The starting design is a 115-residue nanobody (VHH) modelled against an EthD domain-containing protein from Actinomycetota.

Target: MVRAIVLYEQEPDAARYEQHVELCRKVPGGTFRHGKIFGAPMGEPPYRHYAEWEWPDMDAFKAAARSEEFMATGKDAMEMGGKLSVMFADVA

Starting design: QLQLVESGGGLVQAGGSMRLSCAASRNTFFDPVGWHRQAPGKQRELVAKIVLGWIIYADSVKGRFTISRDNTKNTVYLQMNSLKVEDTAVYYCAALVIGEREYYWGQGTQVTVSS

Here is the predicted structure of the unmutated complex.
Amino acid sequence: MVRAIVLYEQEPDAARYEQHVELCRKVPGGTFRHGKIFGAPMGEPPYRHYAEWEWPDMDAFKAAARSEEFMATGKDAMEMGGKLSVMFADVA
Amino acid sequence: QLQLVESGGGLVQAGGSMRLSCAASRNTFFDPVGWHRQAPGKQRELVAKIVLGWIIYADSVKGRFTISRDNTKNTVYLQMNSLKVEDTAVYYCAALVIGEREYYWGQGTQVTVSS
């Protein structure tokens, strides 16, 4: 399993983010999940919102990466703004 | 296996501009690519990277630096404007080859900003 993980340092504007989510769900071959980070056991959480795609393998990820749908999510994220981190991971 | 070669560094006055180039020895157009820098006595830090249409900048360079990619030339650029003495560092090009799960680094290019 391959994941793309997106962490937001600030909660995005709710109405604007719903538009972004609609684009994210169109990305082919994978499952999109997202949610609010509601806390941490000690202090303030460093991130406020979480999103991910999960693909069954690297070939599925590469196919999605070439899609217009995935490119659109990148453009939309830049237009939406805010501080975010993007990471890739294997799921054991 | 992947070679990254930086160029375009040198000496520039504060307030000036400079463009760095990173030539890749093979196609990396889907792989995350970007620039890091290391000032003397400091840890290497991210400057800017491209991740599949997502562009991420360090706060210290946002609005002054622009990263871009020319896939026809396998080259990544860093346009640096409004340079400050604090931008003095060795700048490294880096790529994560996702299929290999490996990072590759260039040898670096020195950028020196004089007051």
């Amino acid at each position: 399993m391959v994941r793309a993980i997106v962490l937001y340092e600030q909660e995005p504007d709710a109405a604007r983010y719903e538009q972004h989510v609609e684009l994210c769900r169109k990305v082919p071959g994978g499952t999109f999940r997202h949610g609010k980070i509601f806390g941490a056991p000690m202090g303030e959480p460093p991130y406020r919102h979480y999103a991910e795609w999960e693909w069954p393998d690297m070939d599925a990820f590469k196919a999605a990466a070439r899609s217009e749908e995935f490119m659109a999510t990148g453009k939309d994220a830049m237009e939406m703004g805010g501080k975010l981190s993007v990471m890739f991971a294997d799921v054991a | 296996q992947l070679q990254l070669v930086e160029s375009g560094g040198g000496l520039v006055q504060a307030g000036g501009s400079m463009r760095l180039s990173c030539a890749a020895s093979r196609n990396t157009f889907f792989d995350p690519v970007g620039w890091h820098r290391q000032a003397p006595g400091k840890q290497r830090e991210l400057v800017a990277k491209i991740v599949l249409g997502w562009i991420i900048y360090a706060d210290s360079v946002k609005g002054r630096f622009t990263i871009s990619r020319d896939n026809t030339k396998n080259t990544v650029y860093l346009q640096m404007n409004s340079l400050k003495v604090e931008d003095t560092a060795v700048y490294y090009c880096a790529a994560l080859v996702i299929g290999e799960r490996e990072y590759y680094w260039g040898q670096g290019t020195q950028v020196t900003v004089s007051s």

Numbering runs sequentially along each chain, without an antibody numbering scheme. All structures and binding changes are computed predictions rather than measurements.

The nanobody sits across the target's helices and strands. In CDR2, W54 lies against target V6, W53, T73, G74, A77, L84 and V86, while V51, L52 and I55 cover nearby hydrophobic residues. CDR1 places F30 on target A65 and R66, and P32 on target F88. In CDR3, I98 meets target M58 and F61. Salt bridges join binder D59 to target K83 and binder R101 to target D90. This design begins as the current lead.

## Mutant 1: G53K

Lysine replaces a CDR2 glycine that grazes target M71, G74, K75 and M78. The mutant is expected to be a weaker binder and is dropped. It cannot be placed confidently on the target, so its contacts are unknown. A long, charged side chain may be hard to accommodate so near the helix.

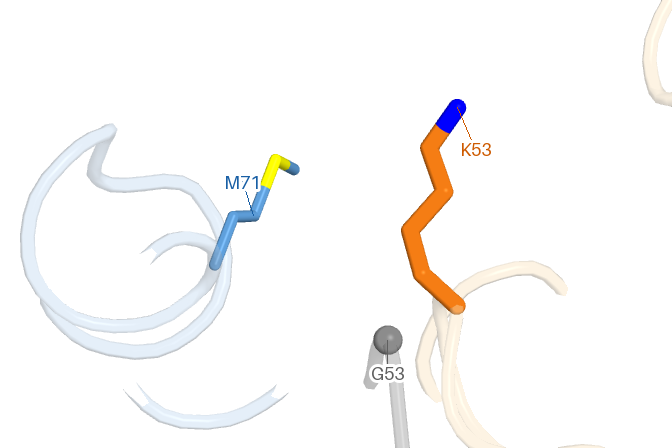
G53K beside target M71, with the old side chain gray, the new one orange and the target blue. In every panel, a dashed line is a polar contact in that particular model; the description keeps to bonds found in a majority of the models.

## Mutant 2: G53P

The same glycine, lightly touching the target helix, becomes proline. Predicted binding is about the same, and the lead keeps glycine. The proline ring rests on target F70, M71 and G74. Binder V51 gains target V86, binder L52 trades target F61 and F70 for M71, and binder W54 loses target T73. These gains and losses may cancel.

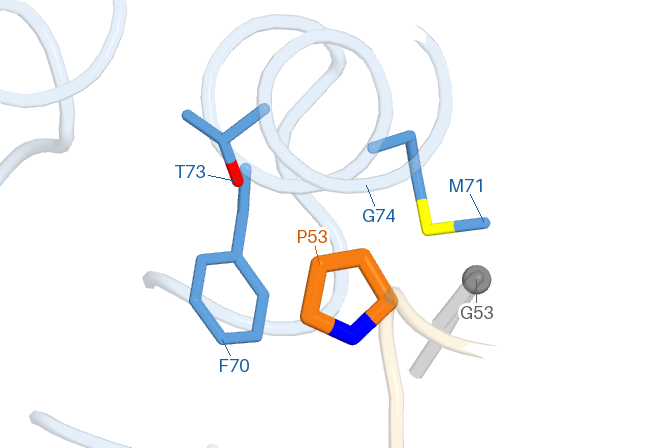
G53P with target F70, M71, T73 and G74.

## Mutant 3: L96I

In CDR3, L96, which only brushes target F88, changes to isoleucine. A weaker binder is expected, so leucine stays. No reliable pose emerges, leaving no contacts to explain the result. Branching closer to the backbone might disturb the base of the loop.

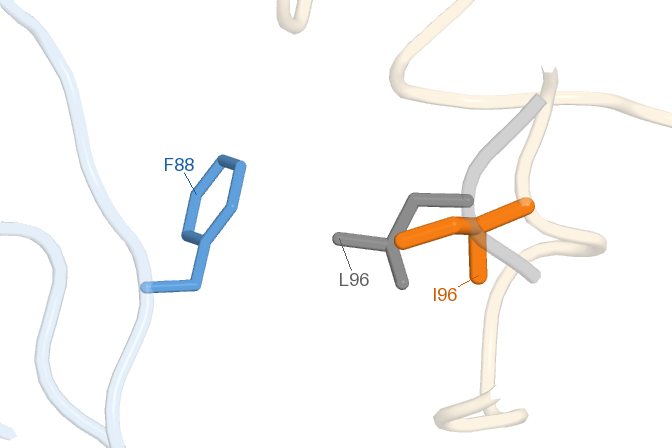
L96I laid onto the earlier design's pose, beside target F88.

## Mutant 4: I98L

Leucine takes the place of I98, the CDR3 residue resting on target M58 and F61. This is expected to be a comparable binder and is not carried forward. L98 keeps both contacts and adds target F88, suggesting that either aliphatic shape suits this hydrophobic patch.

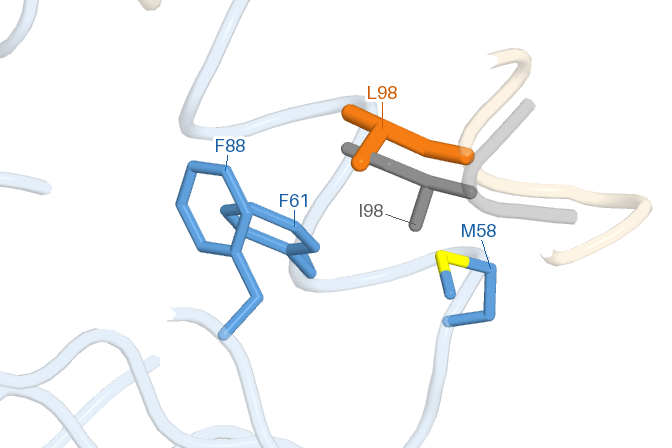
I98L among target M58, F61 and F88.

## Mutant 5: V51A

V51 in CDR2, which leans on target F88, is shortened to alanine. Expected binding hardly changes, and valine is retained. A51 has no lasting contact with the target, so the valine's contact probably contributes little.

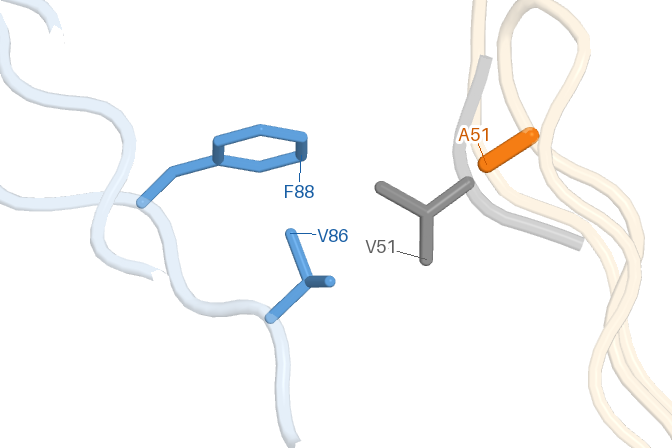
V51A near target V86 and F88.

## Mutant 6: L52V

Valine replaces L52, a CDR2 residue touching target F61, A65, F70 and F88. The mutant is expected to be a stronger binder and becomes the current lead. V52 keeps only target A65 and F70, but binder W54 gains target F70 and a hydrogen bond to target T73. Binder D59 also settles against target K83. The shorter side chain may let the loop seat its tryptophan better.

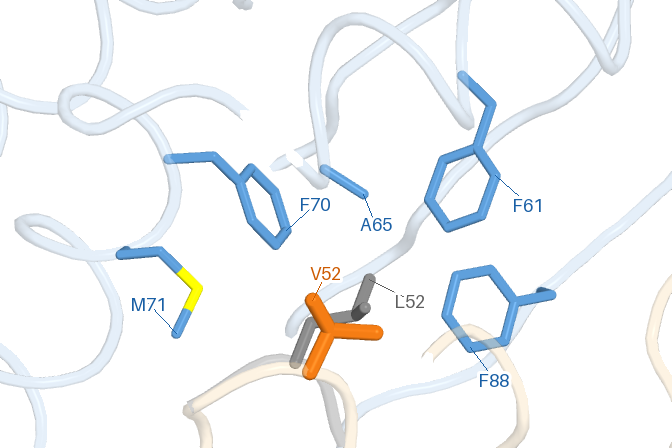
L52V with target F61, A65, F70, M71 and F88.

## Mutant 7: G53P

Proline now enters next to V52, replacing the glycine that skims target M71, G74 and K75. Against the current lead, it is expected to be a weaker binder, and glycine remains. The complex has no dependable pose. Since proline is tolerated beside L52, the loop may need glycine's flexibility more when valine is its neighbour.

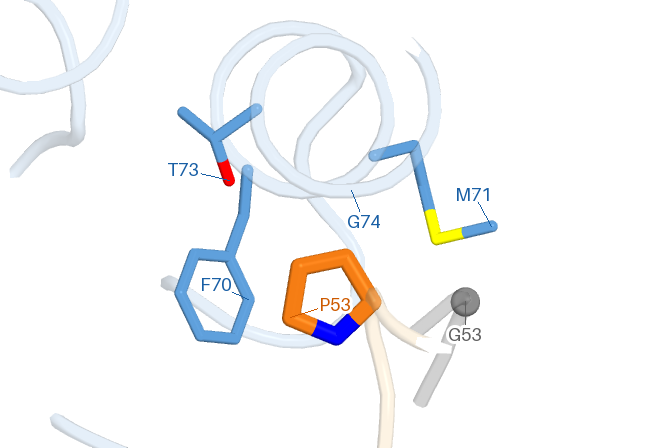
G53P in the V52 design, with target F70, M71, T73 and G74.

## Mutant 8: K49W

K49 in CDR2, in marginal contact with target V86, becomes tryptophan. The expectation is a stronger binder, and K49W joins L52V in the lead. W49 lies against target V86, while binder D59 loses its close packing with target K83. A broad, nonpolar ring probably covers this strand valine better than a flexible, charged lysine does.

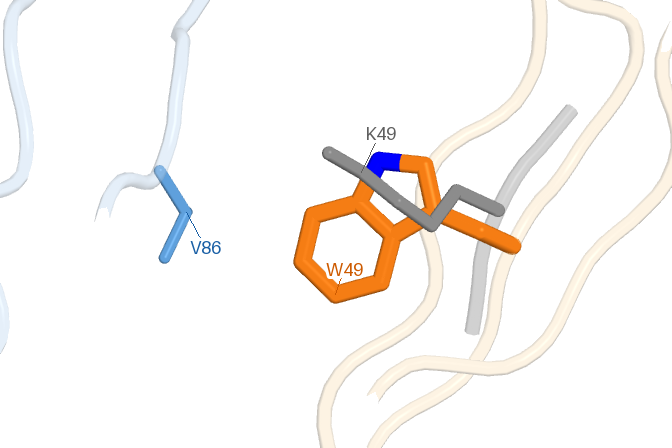
K49W beside target V86.

## Mutant 9: F30I

Isoleucine is substituted for F30, the CDR1 residue lying across target K62, A65 and R66. This mutant is expected to be a stronger binder, so the lead takes on F30I. I30 holds target K62 and A65 and releases R66. Binder V52 gains target M71, and binder W54 exchanges target V86 for H20. A compact, branched side chain may fit the helix better and let CDR2 adjust.

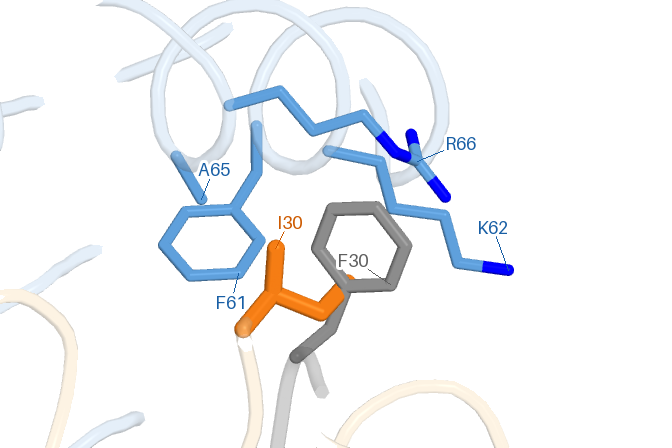
F30I with target F61, K62, A65 and R66.

## Mutant 10: I30M

I30, seated on target K62 and A65, changes to methionine. The result is expected to be a much weaker binder and is set aside. M30 makes only glancing contact with target F61, K62, A65 and R66. Hydrophobicity alone seems insufficient here, as the flexible, unbranched chain does not reproduce isoleucine's fit.

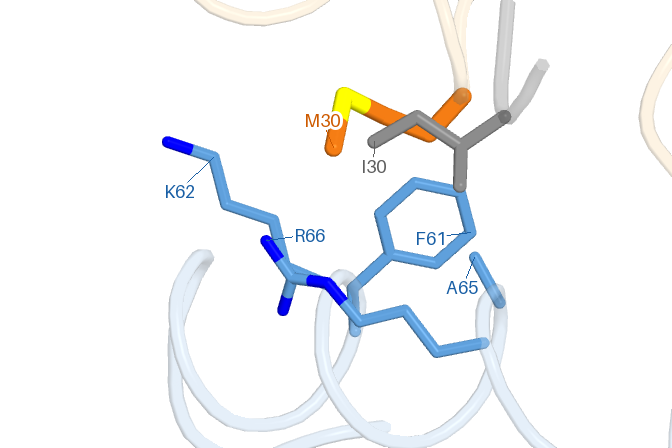
I30M alongside target F61, K62, A65 and R66.

## Mutant 11: R101Y

Tyrosine replaces the CDR3 arginine that forms a salt bridge with target D90. A far weaker binder is expected, and R101 stays. Y101 touches and hydrogen-bonds to target D90. Binder I30 picks up target R66, and binder W54 swaps target H20 for V86. The likely cost is the lost charge pair, which a neutral hydroxyl cannot supply.

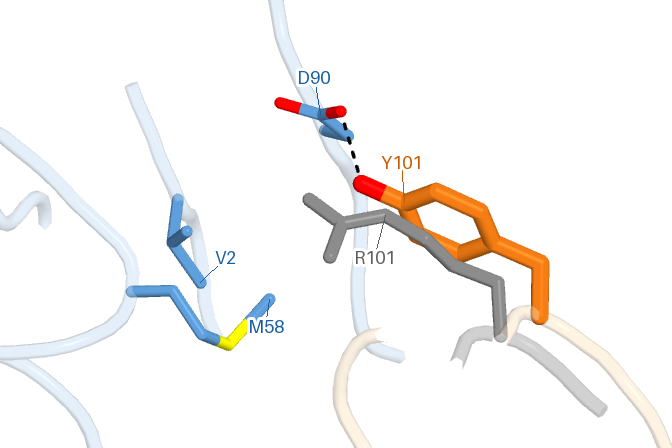
R101Y with target V2, M58 and D90.

## Mutant 12: G53F

Binder G53, just within reach of target M71, G74, K75 and M78, becomes phenylalanine. It is expected to be a much weaker binder than the current lead and is discarded. F53 rests on target M71 and binder I30 gains target R66, so the contacts do not explain the decline. Together with lysine and proline, this suggests that the loop has little tolerance for added bulk or backbone restriction here.

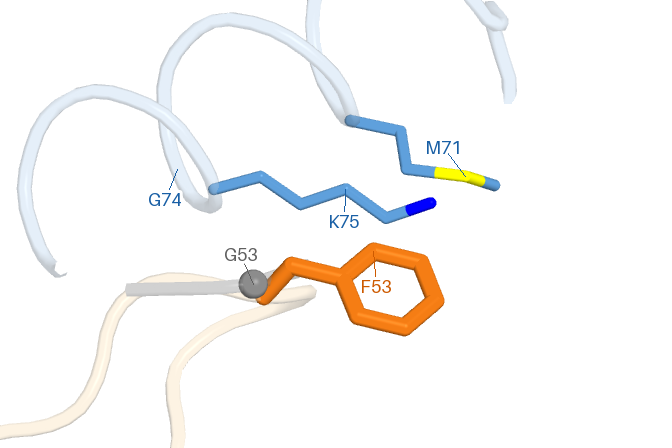
G53F beside target M71, G74 and K75.

## Mutant 13: I30E

Glutamate takes over from I30, which contacts target K62 and A65. This is expected to make a far weaker binder, so isoleucine is kept. E30 does form salt bridges with target K62 and R66, but loses A65, while binder W54 shifts from target H20 to V86. The charge pairs may not repay the cost of stripping water from glutamate and giving up a snug nonpolar fit.

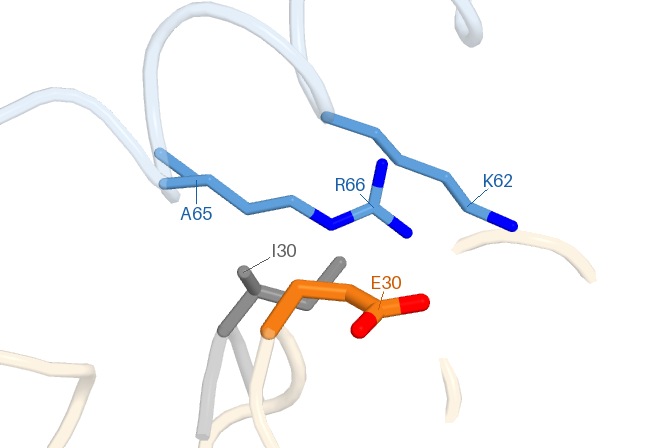
I30E with target K62, A65 and R66.

## Mutant 14: W54F

Phenylalanine replaces W54 in CDR2, which touches target V6, H20, W53, F70, T73, G74, A77 and L84 and hydrogen-bonds to T73. The mutant is expected to be a weaker binder, and tryptophan remains. F54 reaches only target G74, A77, M78 and L84, and binder V52 loses target M71. The smaller ring lacks the indole NH and probably leaves the pocket partly empty.

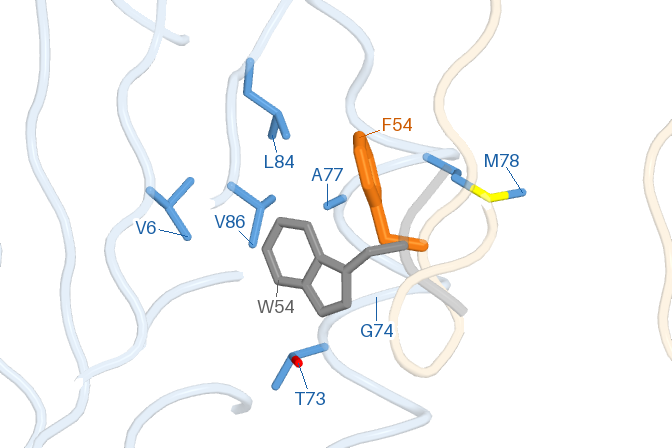
W54F among target V6, T73, G74, A77, M78, L84 and V86.

## Mutant 15: I56F

I56 in CDR2, lying against target L84, becomes phenylalanine. A binder of similar strength is expected, and the lead is unchanged. F56 keeps no consistent target contact, which suggests that this position is peripheral.

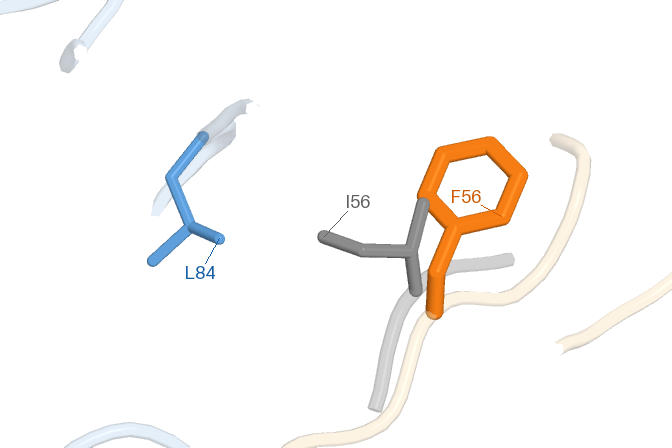
I56F near target L84.

## Mutant 16: G99A

Alanine adds a methyl group at G99 in CDR3, where the glycine brushes target M58 and K62. Predicted binding stays roughly level, so the substitution is not adopted. A99 rests on target M58. There appears to be room for the methyl, but little to gain from it.

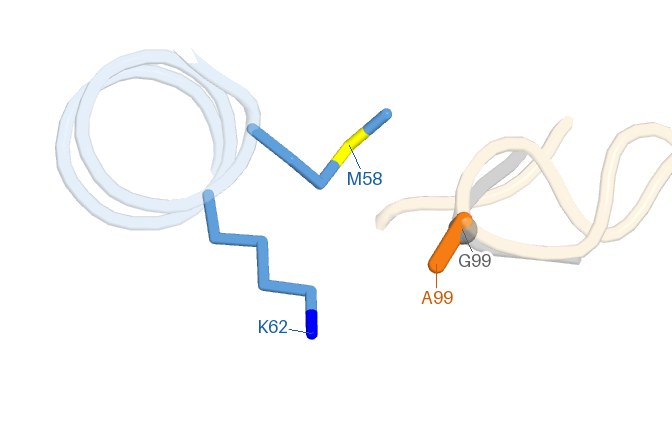
G99A with target M58 and K62.

## Mutant 17: I98Y

Tyrosine replaces I98, which in the current lead meets target M58, F61 and F88. The expected result is a weaker binder, and isoleucine stays. Y98 keeps the same partners, but contacts shift elsewhere. Binder P32 loses target F88, and binder W54 gives up target V6 and H20 for V86. Binder I30 and R101 gain target R66 and M58, respectively. Since leucine is tolerated here, the larger ring may be nudging the nanobody out of position.

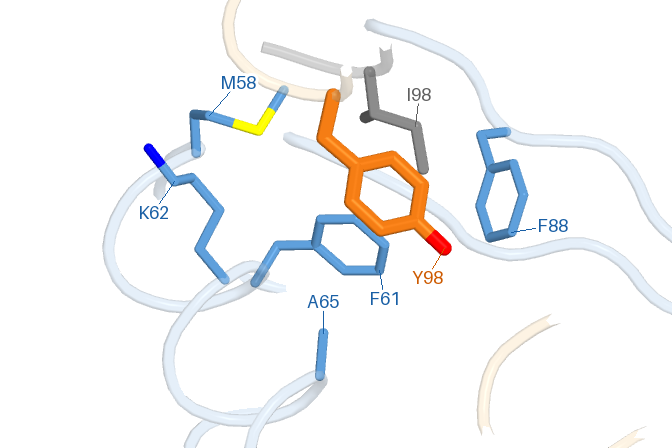
I98Y with target M58, F61, K62, A65 and F88.

## The final design

The best design carries F30I/K49W/L52V. It is expected to be a much stronger binder than the starting design, and its interface is predicted with confidence.

Final design: QLQLVESGGGLVQAGGSMRLSCAASRNTFIDPVGWHRQAPGKQRELVAWIVVGWIIYADSVKGRFTISRDNTKNTVYLQMNSLKVEDTAVYYCAALVIGEREYYWGQGTQVTVSS

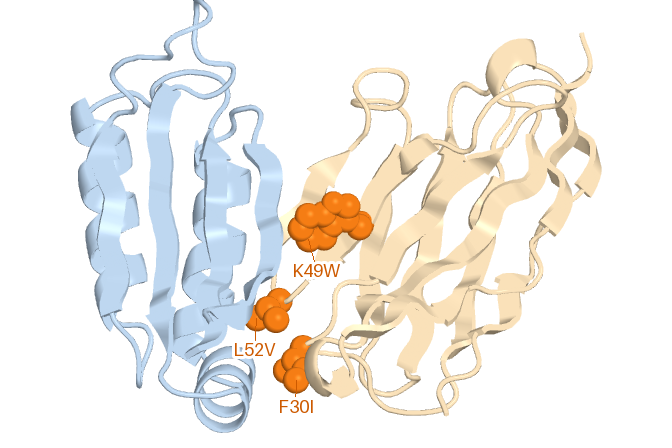
The whole final complex, with the target pale blue, the binder pale orange and the F30I/K49W/L52V side chains as orange spheres.

## What this target wants

The predictions favor a closely fitted, mostly hydrophobic surface built around binder W54, which reaches between the target's helices and strands and hydrogen-bonds to target T73. Around it they favor compact aliphatic side chains: isoleucine at binder position 30 against target K62 and A65, valine at 52 against target A65, F70 and M71, and isoleucine or leucine at 98 against target M58, F61 and F88. Tryptophan at binder position 49 covers target V86, and arginine at 101 supplies the positive charge for target D90. Binder F29, P32, I55 and D59 also contact the target, but their preferences are untested.

The predictions argue against methionine or glutamate at binder position 30, phenylalanine at 54, and tyrosine at 98 or 101. Position 53 is best left as glycine, with proline tolerated only in the L52 design. The substitutions tried at 51, 56 and 99 make little difference. A new contact, even a salt bridge, does not by itself improve predicted binding, so each side chain should be judged by how the whole interface sits around it.